# Side-chain changes in a minibinder against a staphylococcal GNAT family protein

Target, a GNAT family protein from Staphylococcaceae (possibly a single domain): MKRLSNSFNVVLDKNSNWIYNVLVDPDTDKVIGTIQLAIDEVNQSAEINFILHPNYWGHGIATDIAKTIIKYAFKVLKLNRIGAAIDSRNIVAGIVLEKLGMKREGILRKDKLVQDTYRDTLIYGLLRSEY

Starting minibinder, 74 residues: MKVRMYRAGGNRWVIIFRYKLVIIQEIFNADEYSKKEVKKRALKFVRVFKNGDDEDVDEEDLEEFEDEEIEVED

Computed backbone of the complex, before any changes:
Amino acid sequence: MKRLSNSFNVVLDKNSNWIYNVLVDPDTDKVIGTIQLAIDEVNQSAEINFILHPNYWGHGIATDIAKTIIKYAFKVLKLNRIGAAIDSRNIVAGIVLEKLGMKREGILRKDKLVQDTYRDTLIYGLLRSEY
Amino acid sequence: MKVRMYRAGGNRWVIIFRYKLVIIQEIFNADEYSKKEVKKRALKFVRVFKNGDDEDVDEEDLEEFEDEEIEVED
């Protein structure tokens, strides 16, 4: 497994309230994934969204990165809740979210139109009290 | 683990926090945040990720943690 060396423009903007990370393969300088944390300061919550290139799956990378972001969100930002929304067909993401201790909270049926097909969205959440 | 803090263009302070595979960048308007306030934030990263302590950093704590790996540039 290649060791990742990251170079990011992560901006916490008062008006946008999000953190954006870009993961870069150190050997090729190609982007291999992203992680975003969209913060709602009024409700003390955030939505985590991450994508990792399939070639880097199965090495615990997404889980380790998400654990760091969750710790930042709960312990530095003092948020109450982190949510995630994934395509119902994305089994790998579901496994990662469950490993992070997130609970499946619902399904938004036919939520998104993608390539002329309506797709369901699964909703996950993690509370600070559960962390 | 490394925390850097520096003054950047556009009248901003920047914190770069590096932990394992993650880099977190926080940007502060220098008109709204003093150098001291930003340094307290940088030490918050160290306190949380090194010690597991999420208490807010105060002025006395700043003096106690000057040996941490925080690089400050003007």

The site spanned the target's strand from Trp18 to Val24, its flanking loops, and the helix from Ile61 to Leu77. The starting binder met that helix mainly with its third strand and first helix.

Every structure and every gain, loss or tie below was a computational estimate, not a measurement. Each mutant was built on the best design so far, called the parent. Residues belong to the binder unless assigned to the target.

## 1. M5L, L21Y, E64K

Loop residue Leu21 rested against target Ile65, while Met5 and Glu64 had no lasting contacts. The mutant was predicted to bind tighter than the starting design and became the parent.

In a shifted pose, Tyr21 covered target Pro26, Ile61 and Ile65 and formed a backbone hydrogen bond with target Val24. Ile23 bonded to the backbone of target Val22, and Arg18 formed a salt bridge with target Asp29. The broad ring probably suited this hydrophobic patch, although the other changes may have contributed.

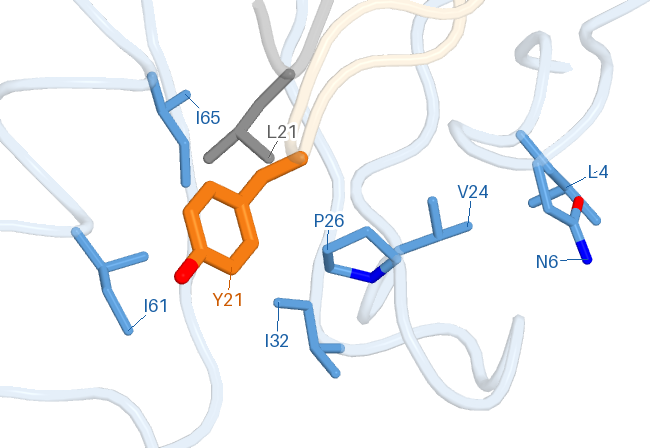
L21Y near target Pro26, Ile61 and Ile65, with the old side chain gray, the new one orange and target residues blue. Only one of the repeated predictions is pictured each time, with dashes for its possible hydrogen bonds; the description keeps to bonds found in a majority of the models.

## 2. R18K, Y21S, V22Q, I27M

Arg18 paired with target Asp29, Tyr21 covered the hydrophobic patch, Val22 touched target Ile65 and Thr68, and Ile27 met target Asn9. Following these changes, modelled binding was far worse than the parent's.

Lys18 lost the salt bridge and Ser21 left the patch. Gln22 hydrogen-bonded to target Thr68 and Met27 to the backbone of target Leu12, but these bonds apparently could not replace the lost packing.

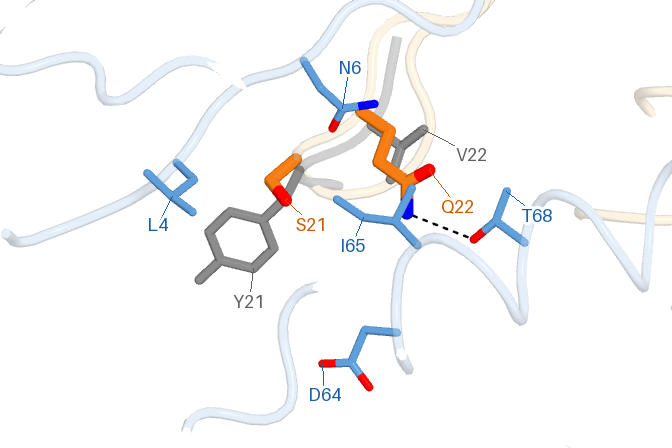
Y21S and V22Q near target Ile65 and Thr68, with the old binder laid onto the new pose.

## 3. Q25V, F28Y, E37D, V38A

On the third strand, Gln25 touched target Tyr20 and Phe28 grazed target Leu12. Glu37 and Val38 had no lasting contacts. This mutant was expected to bind more avidly and replaced the parent.

Val25 and Ile27 formed backbone hydrogen bonds with target Tyr20 and Trp18, respectively, while Tyr28 and Asn29 engaged target Asn17. Valine favors strand geometry and may have helped extend the pairing, though it was not tested alone.

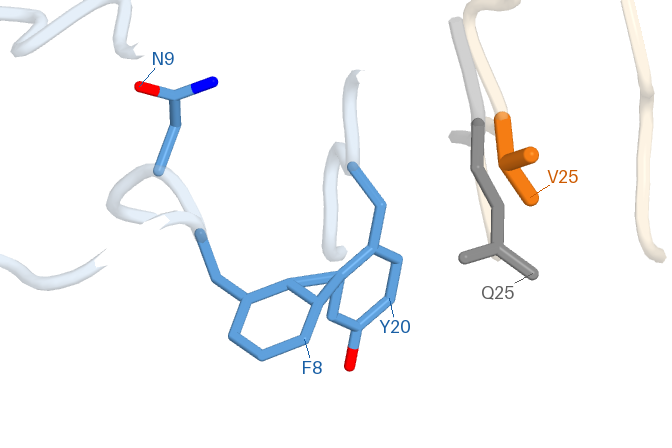
Q25V beside target Phe8, Asn9 and Tyr20.

## 4. K44F, K50L, L62A

Lys44 touched target Val76 and lay near the like-charged target Lys78. Lys50 and Leu62 had no lasting contacts. Against the parent, the mutant was computed to bind more weakly.

Phe44 kept the contact and removed the like-charge pairing, so the interface did not explain the decline.

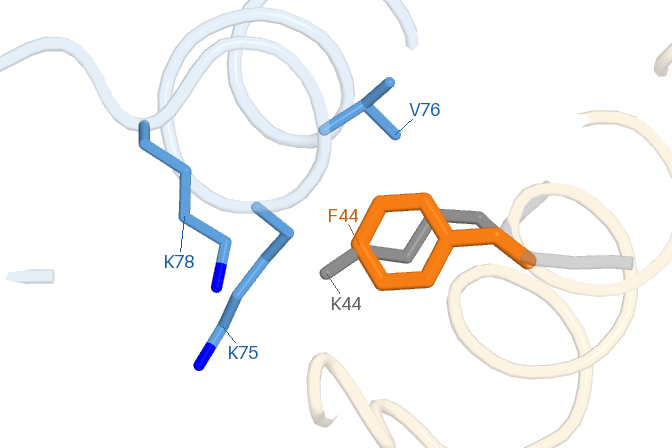
K44F beside target Lys75, Val76 and Lys78.

## 5. K20M, I27M, R41E, K44A

Ile27 paired with target Trp18 and touched target Tyr20, and Lys44 met target Val76. Lys20 brushed target Val24 and Pro26, and Arg41 brushed target Val76 and Leu77. Predicted binding fell far below the parent's.

The mutant could not be placed reliably. Flexible methionine may have supported the strand less well than isoleucine, but the cause remained open.

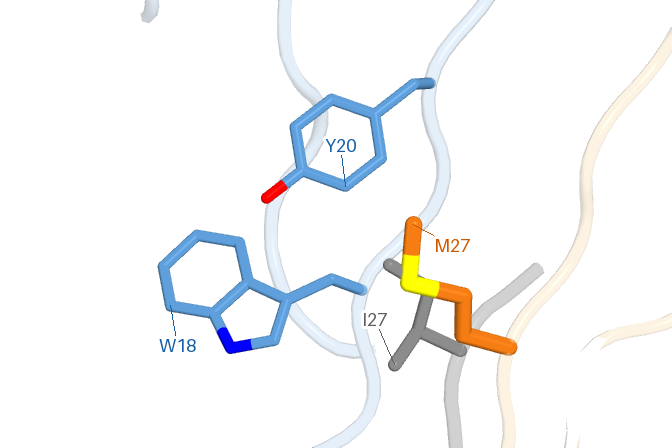
I27M near target Trp18 and Tyr20, with the mutant laid onto the parent's pose.

## 6. Y19F, F45H, D54L

Tyr19 touched target Thr68, Phe45 lay against target Tyr72 and Val76, and Asp54 formed salt bridges with target Lys75 and Lys78. The mutant was expected to bind much less avidly than the parent.

Phe19 kept its contact, but His45 lost target Tyr72 and uncharged Leu54 lost both bridges. Those losses plausibly loosened the grip on the helix end.

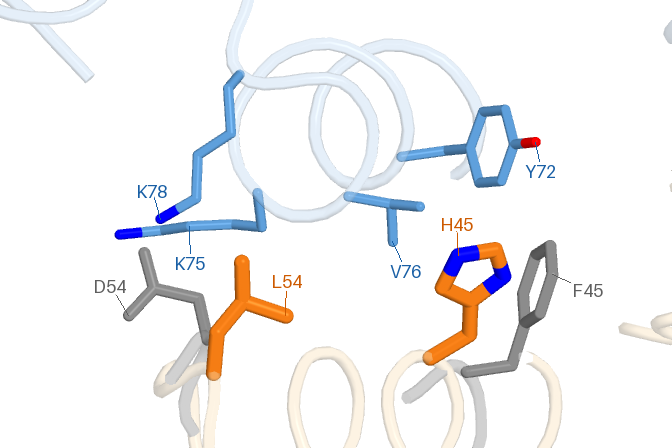
D54L and F45H near target Tyr72, Lys75, Val76 and Lys78.

## 7. E32D, K44R, F49I

Phe49 spanned target Thr68, Lys71 and Tyr72, Lys44 touched target Val76, and Glu32 grazed target Asn15. Beside the parent, this mutant was a far weaker binder in the prediction.

Ile49 exchanged target Thr68 for Val76, Arg44 bonded to the backbone of target Lys75, and Asp32 lost contact. Tyr19 and Asp54 also lost contacts, suggesting that the binder sat less well without the ring.

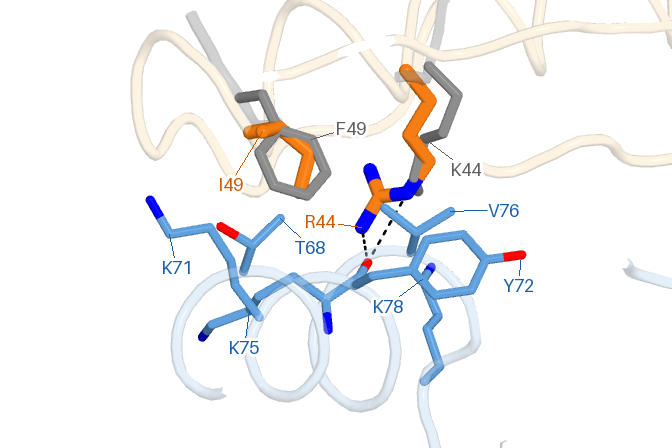
F49I and K44R near target Thr68, Lys71, Tyr72 and Lys75.

## 8. R18Y, K44E, F45V, V48Q

Arg18 bridged to target Asp29, and Lys44, Phe45 and Val48 surrounded target Val76. Phe45 also reached target Tyr72, and Val48 target Lys71 and Lys75. After these changes, computed binding was much worse.

Tyr18 and Glu44 made no lasting contacts, despite the glutamate's charge being opposite to that of target Lys78. Val45 and Gln48 retained only target Val76, so thinner hydrophobic packing was a likely contributor.

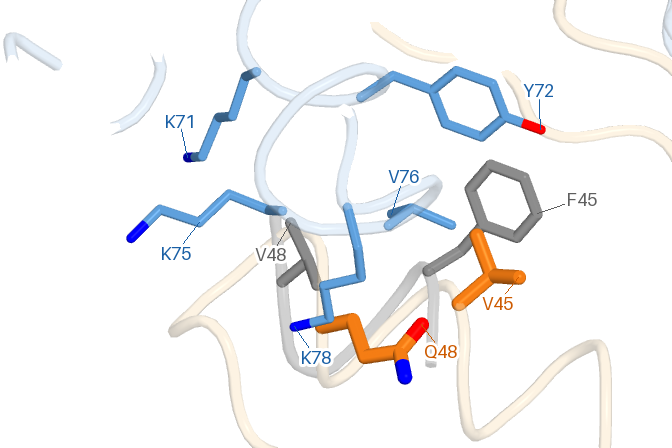
V48Q and F45V near target Lys71, Tyr72, Lys75 and Val76.

## 9. V25F, E26Y, Y28F

Val25 paired with target Tyr20, Glu26 hydrogen-bonded to target Tyr72, and Tyr28 touched target Asn17. The mutant was predicted to bind far less avidly than the parent.

Those interactions survived, and the rings at 25 and 26 added contacts. However, the pose shifted, and Tyr19 and Val22 left target Thr68. The extra bulk may have displaced the strand.

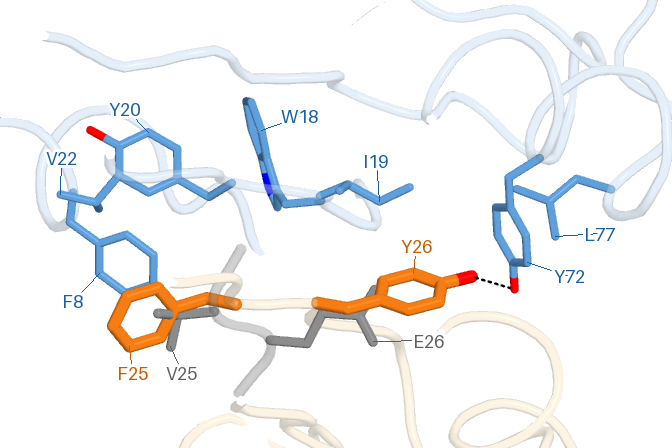
E26Y and V25F near target Trp18, Ile19, Tyr20 and Tyr72.

## 10. Y19T, K20E, R41L, V48A

Val48 sat among target Lys71, Lys75 and Val76, and Tyr19 touched target Thr68. Lys20 and Arg41 made only glancing contacts. Relative to the parent, modelled binding was far weaker.

Thr19 kept its contact, Glu20 met target Pro26, and Leu41 lost touch. Ala48 reached only target Val76, probably being too small to meet the hydrocarbon stems of the lysines.

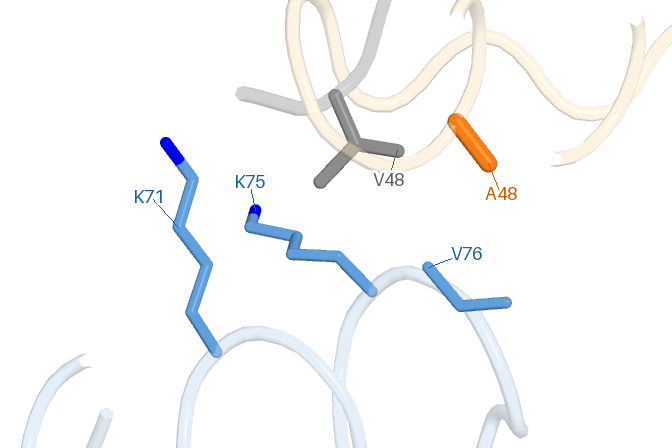
V48A beside target Lys71, Lys75 and Val76.

## 11. E26I, Y33E, F49V

Glu26 and Phe49 both engaged target Tyr72, while Tyr33 had no lasting contact. With these changes, the target was expected to be bound far worse.

No dependable complex emerged. Removing both a hydrogen-bonding group and a ring from around that tyrosine was a plausible cause.

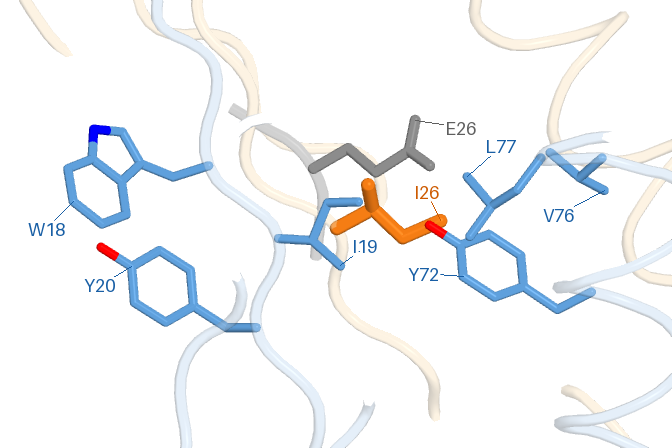
E26I near target Ile19 and Tyr72, with the mutant laid onto the parent's pose.

## 12. Y21N, E26M, K44L, V48Y

Tyr21 covered the patch around target Ile65, Glu26 bonded to target Tyr72, and Lys44 and Val48 touched target Val76. The mutant was computed to bind much less avidly than the parent.

Its placement was too uncertain to read contacts. Small, polar asparagine probably suited the patch poorly, though several contact points had changed together.

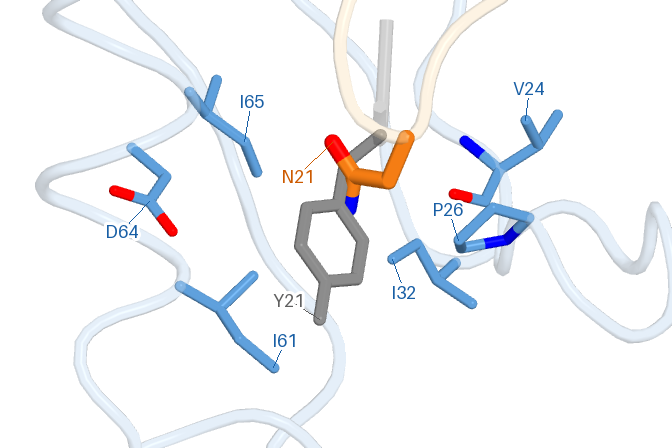
Y21N near target Pro26, Ile61 and Ile65, with the mutant laid onto the parent's pose.

## 13. V25P, F45I, F65V, E71I

Val25 paired with target Tyr20, and Phe45 touched target Tyr72 and Val76. Phe65 and Glu71 had no lasting contacts. The prediction was for weaker binding than the parent's.

Pro25, which lacks a backbone NH, lost its hydrogen bond, and residues 27 to 29 lost contacts with target Trp18 and Asn17. Ile45 only grazed target Val76. Frayed strand pairing and reduced helix packing probably both mattered.

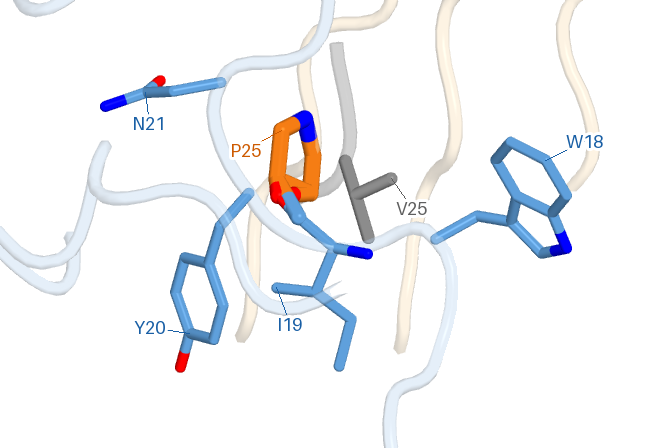
V25P beside target Trp18, Ile19, Tyr20 and Asn21.

## 14. Y19M, E32L, V48T

Tyr19 touched target Thr68, Glu32 brushed target Asn15, and Val48 met target Lys71, Lys75 and Val76. Following these changes, predicted binding was far worse.

Met19 and Leu32 touched the same partners, but Thr48 lost target Lys71. Threonine resembles valine in shape, so its polarity may have been the drawback, unless the change at 19 was responsible.

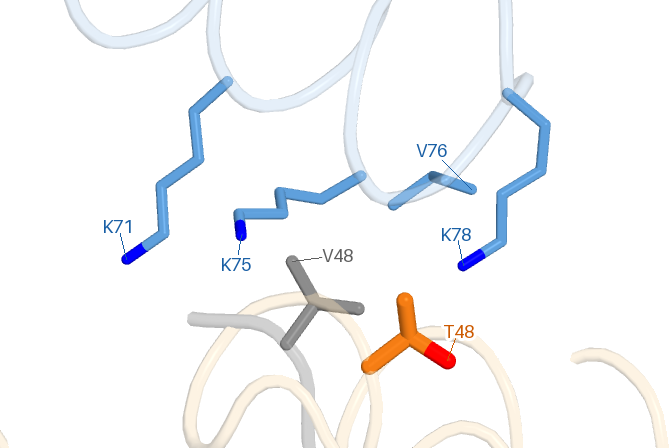
V48T beside target Lys71, Lys75 and Val76.

## 15. K20G, Y21L, V25Q, F65I

Tyr21 and Val25 made backbone bonds with target Val24 and Tyr20, respectively. Lys20 lay at the interface edge, and Phe65 had no lasting contact. The mutant was expected to bind far less avidly than the parent.

Leu21 touched only target Ile65, Gly20 and Gln25 had no lasting contacts, and Ile27 came unpaired. Restoring the starting residues at 21 and 25 supported the inference that they mattered in the earlier gains.

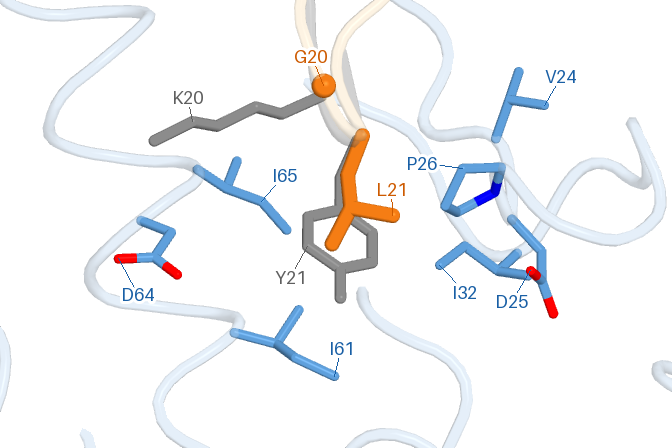
Y21L and K20G near target Val24, Pro26, Ile61 and Ile65.

## 16. K20H, Y21F, E32Q

Tyr21 covered target Pro26, Ile61 and Ile65, Lys20 brushed target Val24 and Pro26, and Glu32 grazed target Asn15. Mutant and parent were predicted to bind about equally, and the parent was kept.

Phe21 preserved the patch contacts and backbone bond and added target Ile32. His20 hydrogen-bonded to target Asp64, and Gln32 touched target Asn15. The ring at 21 seemed more important than its hydroxyl.

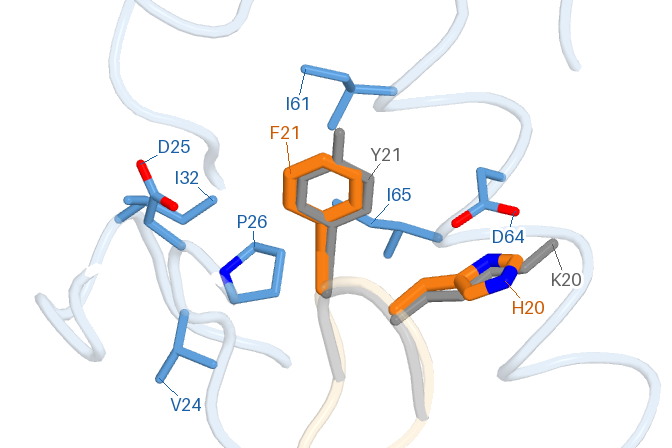
Y21F and K20H near target Pro26, Ile32, Asp64 and Ile65.

## 17. K20L, I24L, D54Y

Ile24 touched target Tyr72, Asp54 bridged target Lys75 and Lys78, and Lys20 was peripheral. With these changes, modelled binding dropped far below the parent's.

Leu20 stayed peripheral and Leu24 added target Asn21, but the pose shifted and Val25 and Ile27 lost their side-chain contacts with target Tyr20. Tyr54 formed no salt bridges, again suggesting a need for negative charge there.

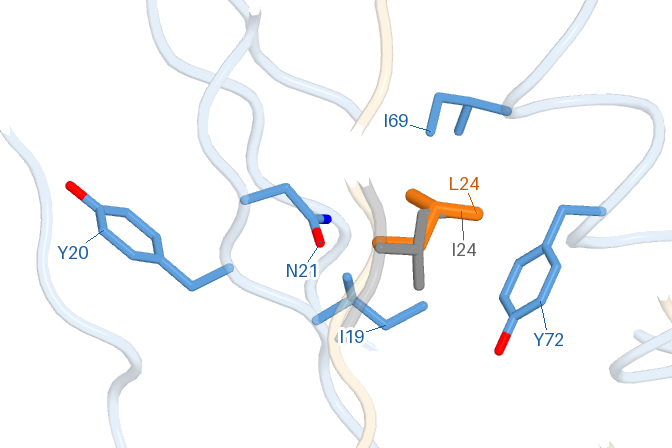
I24L near target Asn21, Ile69 and Tyr72.

## 18. Y19F, I24K, E32I

Tyr19 touched target Thr68, Ile24 met target Tyr72, and Glu32 brushed target Asn15. The mutant was computed to bind much less avidly than the parent.

Phe19 and Ile32 kept their partners. Lys24 hydrogen-bonded to target Tyr72, while Glu26 lost its own bond to that residue. Like leucine, lysine lacks isoleucine's β-branching and may have fitted this strand position less well.

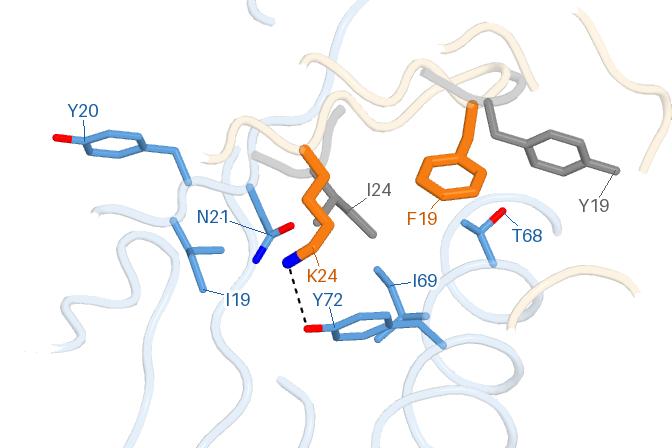
I24K and Y19F near target Asn21, Thr68 and Tyr72.

## What the predictions favor

Mutant 3 was the best design overall, with a confidently modelled interface and far better predicted binding than the start. It carried M5L, L21Y, Q25V, F28Y, E37D, V38A and E64K.

Its sequence: MKVRLYRAGGNRWVIIFRYKYVIIVEIYNADEYSKKDAKKRALKFVRVFKNGDDEDVDEEDLEKFEDEEIEVED

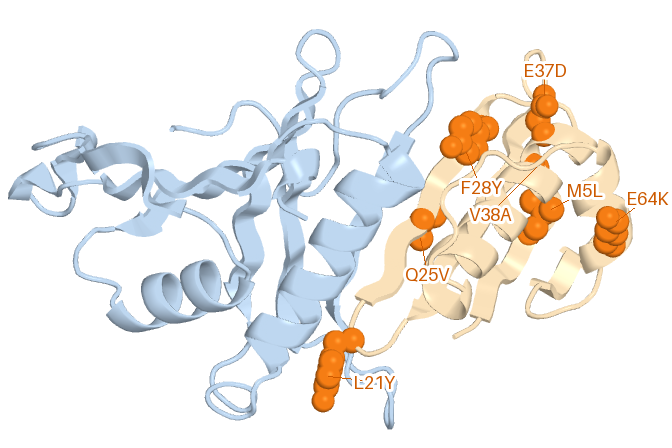
The final complex, with the target pale blue, the binder pale orange and side chains that differ from the start as orange spheres.

Because changes came in groups, each positional preference is an inference. The predictions favor a binder strand whose backbone at 23, 25 and 27 pairs with target Val22, Tyr20 and Trp18, with β-branched residues at 24, 25 and 27. They also favor an aromatic ring at 21, tyrosine or phenylalanine, over target Pro26, Ile61 and Ile65, and Arg18 opposite target Asp29.

Along the target helix, the preferred set is Tyr19 and Val22 against target Thr68, Glu26 hydrogen-bonded to target Tyr72, and phenylalanines at 45 and 49 beside that tyrosine. Compact, nonpolar Val48 fits among target Lys71, Lys75 and Val76, and acidic Asp54 pairs with target Lys75 and Lys78.

The predictions argue against proline or bulky rings at 25, nonaromatic residues at 21, 45 or 49, polar or differently sized residues at 48, and loss of the charge at 54. Replacing Lys44 never accompanied a predicted gain, despite its like-charged neighbor on the target.